# Nanobody substitutions against an L-PSP family protein

The target is an endoribonuclease L-PSP family protein from Betaproteobacteria.

Target sequence: MDILLPPGWVRPRGYSNGVAASGRTVCVSGMIGWDGQGKFHTADFAGQVRQALLNVVAVLAEADARPEHIVRMTWYVLDKKEYVAAYKQIGAAYRDIIGSHFPAMTAVQVAGLIEDEARVEIEVTAIVPG

Starting nanobody, numbered sequentially along the chain: QVQLVESGGGLVQPGGSLRLSCAASRSNIKDLDFGWYRQAPGKERESVASHYGGDLTTYADSVKGRFTISRDNAKNTVYLQMNSLKPEDTAVYYCTTEGMWGEPDSWGQGTQVTVSS

Folding the sequences together gives this model.
Amino acid sequence: MDILLPPGWVRPRGYSNGVAASGRTVCVSGMIGWDGQGKFHTADFAGQVRQALLNVVAVLAEADARPEHIVRMTWYVLDKKEYVAAYKQIGAAYRDIIGSHFPAMTAVQVAGLIEDEARVEIEVTAIVPG
Amino acid sequence: QVQLVESGGGLVQPGGSLRLSCAASRSNIKDLDFGWYRQAPGKERESVASHYGGDLTTYADSVKGRFTISRDNAKNTVYLQMNSLKPEDTAVYYCTTEGMWGEPDSWGQGTQVTVSS
């Protein structure tokens, strides 16, 4: 996969401005911080992030995809201040579960998530070569 | 590549105050995020405070209400105001630049803070 950076632009830290790849497209639904049976085990924001990332990896595995195949990741959060306050915890969870792979990313605050207990939703697209 | 130099450490009594400075060169700090880390003897480095764009700041629970991170873009300098110091705050303090989710990138050499009677 190709990491995209226009000439003269400042290199981003911890994400990519763009990614280009060829292969089989794997789309993962927005994952929230519940288990595979739809049950929440924590109200803690960072804890929900950890579970949502584990859910992403579990779904990718069903297509023989791994975290390094992720080309796009979108974060929907209820509270921007909560997200920033948990930065270090989010980074730790990300390194543990995804690793040192930083795809094209978006993070935005939204007015609501459909599940009442959800504090974050993570949507992923991966491309598996060949 | 940014160069970071910390200063302002020293010996202080419990309950006292210190202000650490982190002078940056070779880059304009207005375009960067910063943090302070500390490392006590025999312990891993830990995040103390971070300053992100839009005046968003975060603090470790152990220092909330006592420490304040700030920046002065005109002087290209980041500060850590440390009040109500405790012996547990004794450590080498490092200034860093931070990337996504506050990952430290560039490090200064550190400045010693010792809180002791």

All structures and changes in binding described here are computed predictions, not measurements.

## CDR3 at the target's R13 loop

Problem: How would the binder substitution M100L change the interaction with the target?

Solution: It likely wouldn't change predicted binding, so the starting design remains the template, the best design so far. M100 lies against target G14 and forms a backbone-to-backbone hydrogen bond with target R13. Leucine keeps both and also reaches target M105, with no evident benefit.

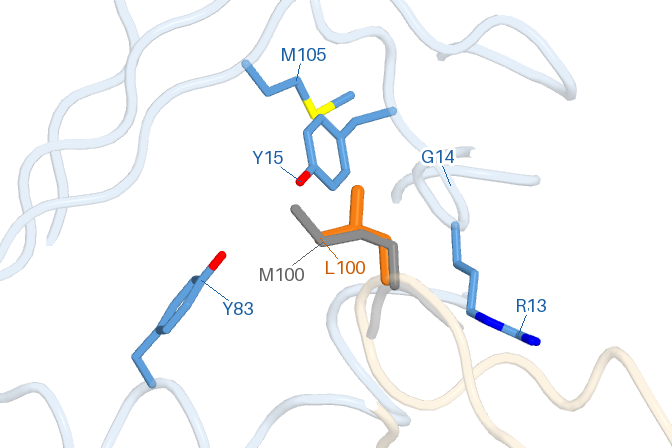
M100L is shown near target R13, G14 and M105, with the old side chain gray, the new one orange and target residues blue. In every panel, a dashed line is a polar contact in that particular model; the discussion ignores those that don't recur across predictions.

Problem: Does M100I leave binding unchanged?

Solution: Yes, predicted binding is about the same, and the template keeps methionine. Isoleucine preserves the R13 hydrogen bond and G14 contact while adding target F102. A backbone bond needs no particular side chain, which may explain why these similarly sized hydrophobic residues are interchangeable.

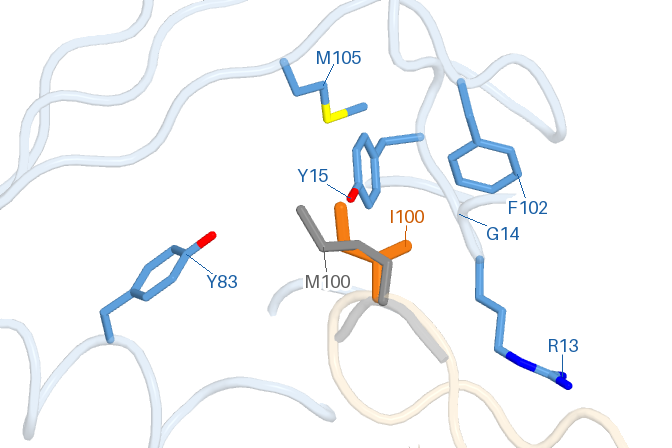
M100I is shown with target R13, G14, F102 and M105.

## CDR2 and the target's helical surface

Problem: If we swap in Y52H, does the binder hold onto the target any differently?

Solution: Yes, it is predicted to lose hold. The binder's Y52 rests against target V84 and Y87, whereas the histidine candidate has no reliably modelled position on the target. A smaller, more polar ring may cover this hydrophobic patch less well.

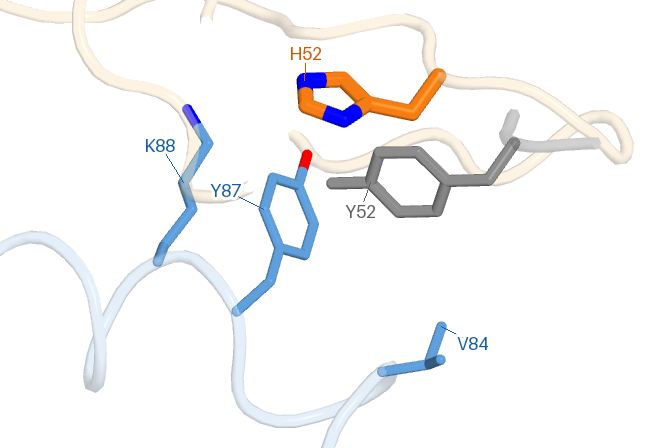
Y52H is shown with target V84, Y87 and K88.

Problem: Does S50Y in the binder tend to improve or spoil binding?

Solution: It is predicted to spoil it badly. S50 only grazes target K88, and with tyrosine the complex cannot be modelled with confidence. K88 already bonds with the binder's Y37, E98 and G102 backbone, so a large ring nearby may crowd those interactions.

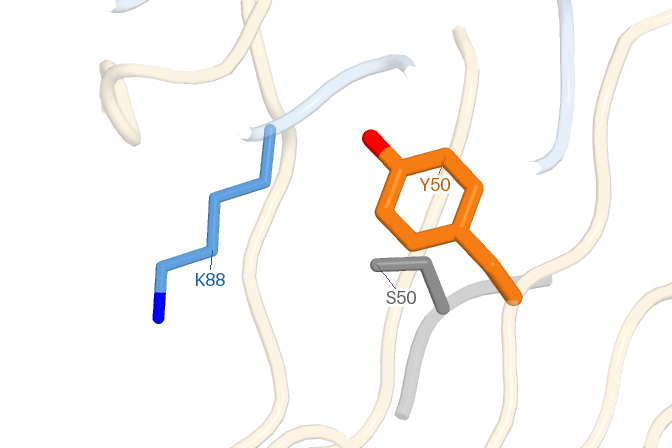
S50Y is shown beside target K88.

Problem: How does the G54L candidate compare with the template?

Solution: It probably outperforms it in predicted binding, and becomes the new template. The binder's G54 makes no consistent contact, while leucine settles against target K80. Lysine has a hydrocarbon stem beneath its charged tip, which plausibly suits a nonpolar partner. Binder T58 also moves its contact from target V84 to A85.

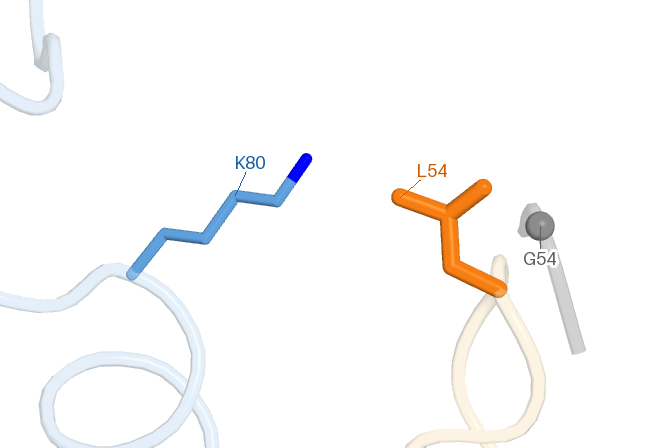
G54L is shown beside target K80.

Problem: How would Y52N change the interaction with the target?

Solution: It would greatly weaken predicted binding. Tyrosine's packing against target V84 and Y87 gives way to an uncertain binding arrangement. Asparagine is short, polar and has no ring, and its larger setback compared with histidine suggests that a broad side chain matters here.

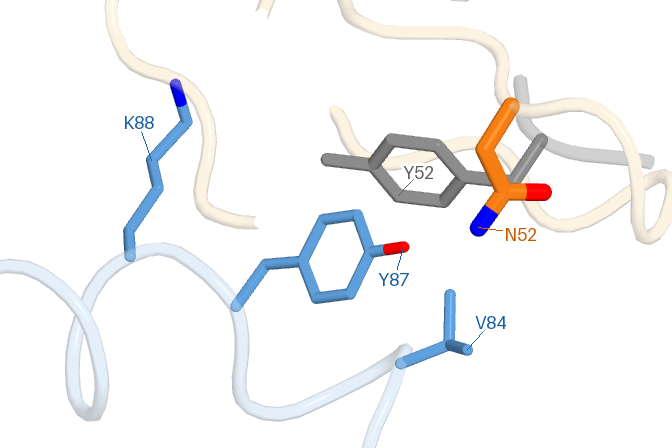
Y52N is shown with target V84, Y87 and K88.

## The aromatic contacts and their surroundings

Problem: Does W101I in the binder's CDR3 leave binding unchanged?

Solution: No, predicted binding goes down sharply. W101 nestles among target W75, Y87, I90, G91, Y94 and M105, and hydrogen-bonds to target Y83. The isoleucine candidate yields no dependable model of the complex. Although hydrophobic, isoleucine is probably too small for this pocket, and its side chain cannot hydrogen-bond.

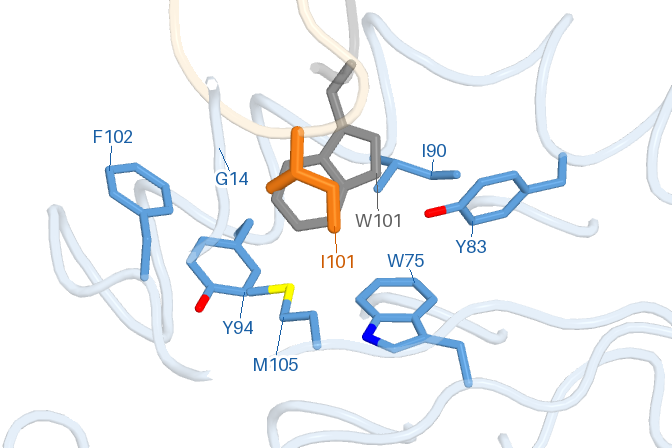
W101I is shown among target W75, Y83, I90, Y94 and M105.

Problem: With Y52F swapped in, does the binder hold on any differently?

Solution: Yes, its predicted hold is weaker. Phenylalanine touches target V84 and Y87 just as tyrosine does, so the contacts do not explain the decline. The missing hydroxyl evidently matters in the prediction, though no hydrogen bond from it to the target appears.

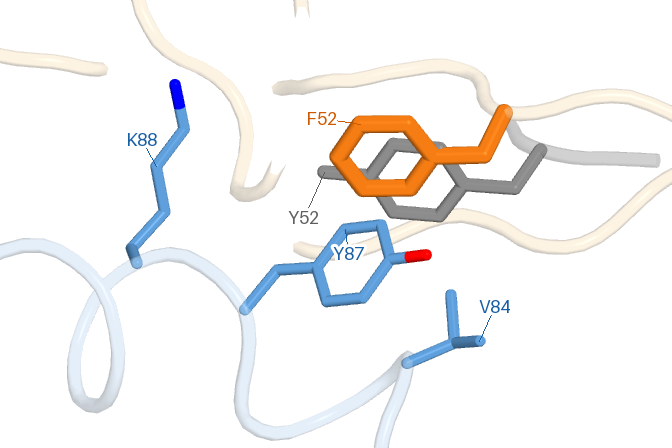
Y52F is shown with target V84, Y87 and K88.

Problem: Is the binder's W101Q substitution likely to improve or spoil binding?

Solution: It is expected to spoil it severely. Where tryptophan fills its pocket and bonds to target Y83, glutamine leaves the binder's placement unresolved. Glutamine can donate a hydrogen bond but offers little nonpolar surface. Together with the isoleucine result, this suggests that the pocket needs tryptophan's large, flat ring system.

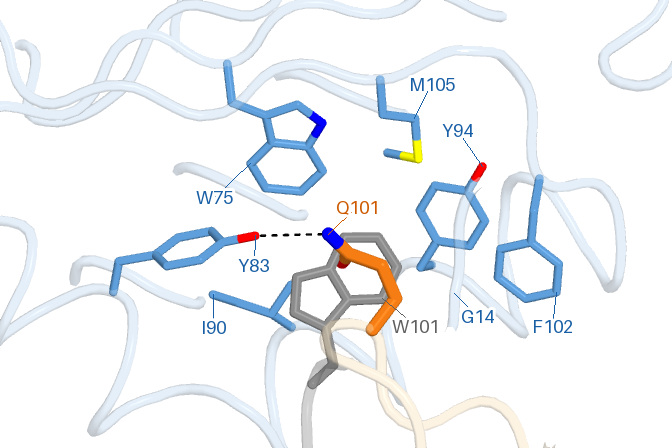
W101Q is shown among target W75, Y83, I90, Y94 and M105.

Problem: How does S50R in the binder's CDR2 measure up against the template?

Solution: It probably underperforms it by a wide margin in predicted binding. Serine's glancing contact with target K88 is replaced by a complex too uncertain to interpret. Arginine could repel the lysine, but uncharged tyrosine also fares very poorly, so lack of room is the simpler shared explanation.

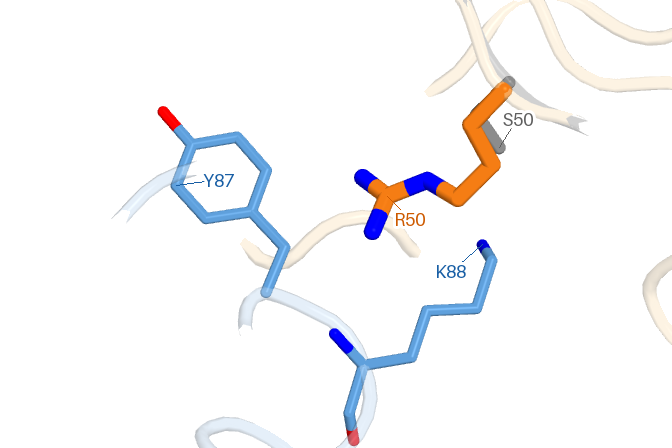
S50R is shown near target Y87 and K88, with the variant laid onto the earlier design's pose.

## CDR2 positions 56 and 58

Problem: How would T58E in the binder change the interaction with the target?

Solution: It would weaken predicted binding substantially. Threonine sits against target A85, while glutamate gives up that contact and merely brushes target K88, forming no salt bridge despite their opposite charges. The template's contact between framework S47 and K88 also disappears. A long, charged side chain seems ill suited to a spot facing alanine's methyl group.

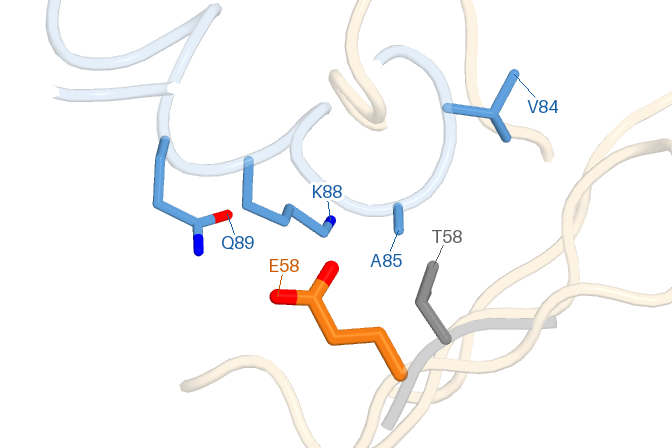
T58E is shown with target V84, A85, K88 and Q89.

Problem: Does the binder's L56K substitution leave binding unchanged?

Solution: No, predicted binding goes down. In the template, L56 leans on target K81 and V84, but lysine finds no lasting partner and the binder shifts position. Binder Y37 and S47 lose K88, and Y52 leaves V84 for target R13. Binder E98 gains a salt bridge to R13 and L54 meets target V10, without making up the difference. Positive charge beside K81 and reduced hydrophobic packing may both contribute.

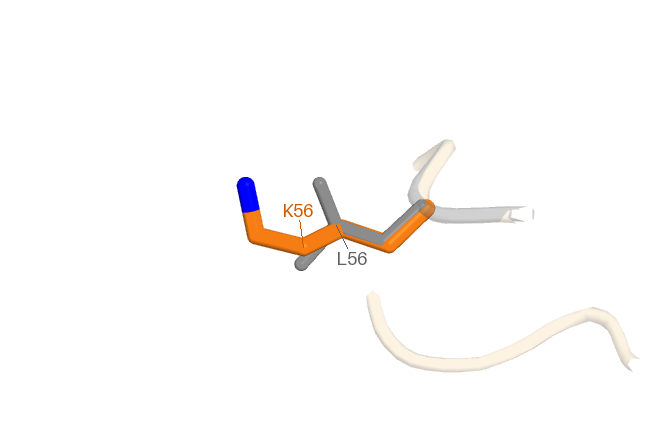
L56K is shown with the old binder laid onto the new pose and no target residue close enough to be drawn.

Problem: If we swap in L56Y, does the binder grip the target any differently?

Solution: Yes, it loses some of its predicted grip. Tyrosine retains leucine's contacts with target K81 and V84, but binder S47 parts from target K88. The bulkier ring may disturb how the neighbouring surfaces meet, although the contacts offer only a partial explanation.

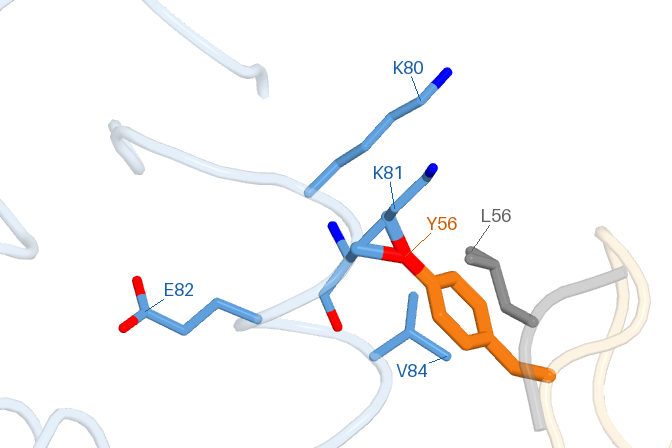
L56Y is shown with target K80, K81, E82 and V84.

## Across the CDR loops

Problem: Does M100F in the binder's CDR3 tend to improve or spoil binding?

Solution: It seems to do neither in the prediction, so methionine stays. In the current template M100 contacts only target G14, while phenylalanine spreads across R13, G14 and Y15. As with leucine and isoleucine, touching more of the target brings no clear advantage here.

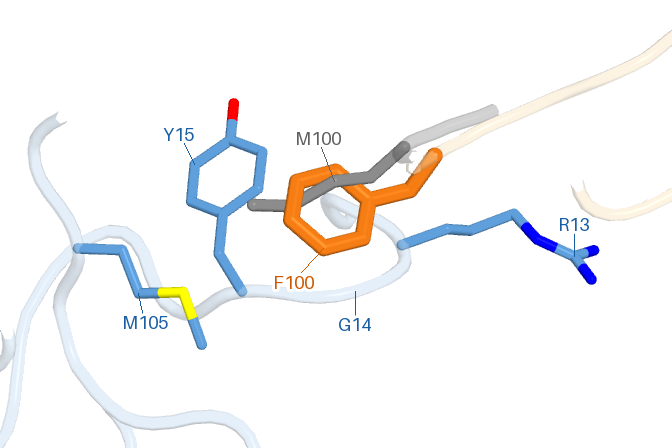
M100F is shown with target R13, G14, Y15 and M105.

Problem: How does the binder fare with T58F compared with the template?

Solution: It probably underperforms it in predicted binding. Phenylalanine trades threonine's contact with target A85 for packing against K88, and binder S47 loses its own K88 contact. Glutamate causes the same losses, suggesting that larger side chains miss A85 and intrude near K88, whether charged or not.

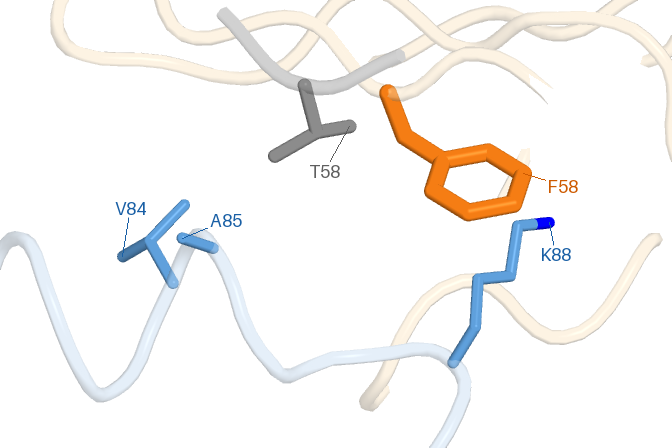
T58F is shown with target V84, A85 and K88.

Problem: How would G53K in the binder's CDR2 change the interaction with the target?

Solution: It would strengthen predicted binding, and this candidate becomes the template, retaining L54. Glycine has no regular target partner, while lysine lightly touches target V84 and Y87. Such faint contacts explain little, though lysine may extend the surface that binder Y52 covers, and replacing glycine may make the loop less flexible.

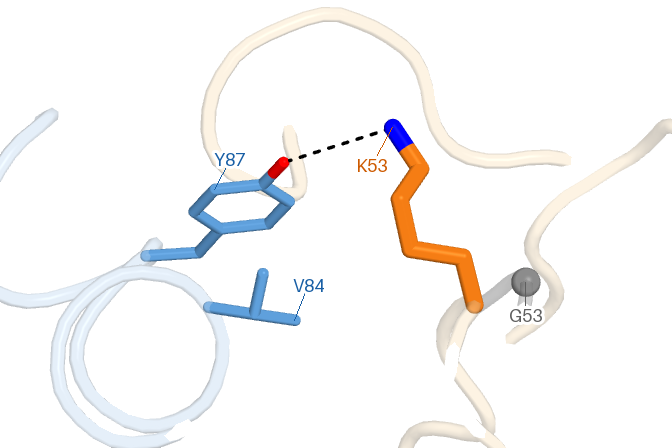
G53K is shown with target V84 and Y87.

Problem: Does L32Y in the binder's CDR1 leave binding unchanged?

Solution: Yes, predicted binding is essentially unchanged, and the template keeps leucine. Neither residue makes sustained contact with the target, so the added ring apparently has nothing there to engage.

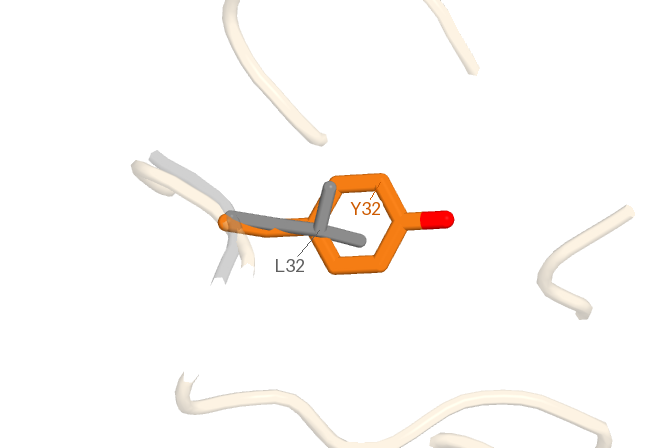
L32Y is shown with no target residue close enough to be drawn.

Problem: If we swap in L56V, does the binder hold onto the target any differently?

Solution: Yes, it is predicted to hold on better, and valine joins K53 and L54 in the template. It keeps leucine's contacts with target K81 and V84 and adds A85. Given the poorer results with lysine and tyrosine, a compact hydrophobic side chain appears to fit this helical surface best.

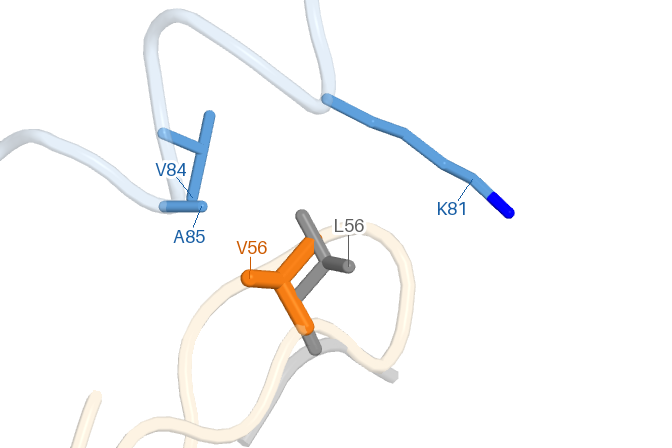
L56V is shown with target K81, V84 and A85.

## The resulting interface

The best design overall carries G53K, G54L and L56V, all in CDR2. Its predicted binding is far better than that of the starting nanobody, and its interface is modelled with confidence.

Final nanobody: QVQLVESGGGLVQPGGSLRLSCAASRSNIKDLDFGWYRQAPGKERESVASHYKLDVTTYADSVKGRFTISRDNAKNTVYLQMNSLKPEDTAVYYCTTEGMWGEPDSWGQGTQVTVSS

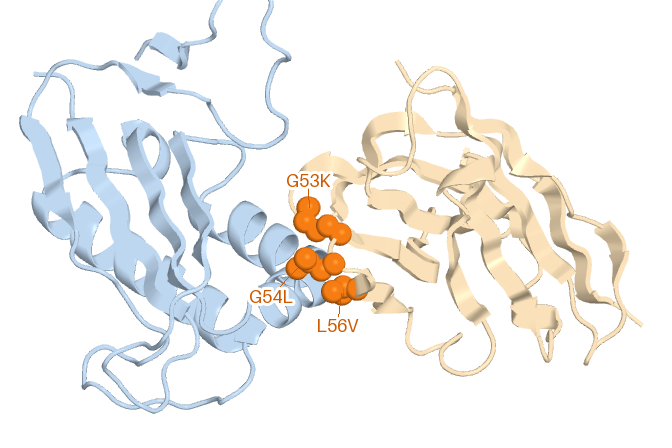
The whole final complex is shown with the target pale blue, the binder pale orange and the side chains that differ from the start as orange spheres.

The predictions favor a binder anchored by W101, which fills the pocket lined by target W75, Y87, I90, G91, Y94 and M105 and hydrogen-bonds to Y83. They also favor tyrosine at binder position 52, against target V84 and Y87, where even phenylalanine falls short.

Along the helical surface, they favor lysine at binder position 53, which in the final model packs against target V84 and hydrogen-bonds to Y87. Leucine at 54 covers target K80 and K81, while compact valine at 56 and threonine at 58 both meet target A85.

The target's positive charges have polar partners in the final model. K88 forms a salt bridge with binder E98 and hydrogen bonds with Y37 and the G102 backbone, while target R95 and R13 pair with binder E103 and D105. These binder positions are not varied, so their individual importance remains untested.

Binder position 100 tolerates all the hydrophobic replacements tried, and L32Y makes no evident difference. The predictions argue against shrinking W101 or Y52, placing lysine or tyrosine at 56, and enlarging S50 or T58 near target K88. Overall, they favor keeping the aromatic anchors and surrounding them with side chains that fit the helical surface without crowding it.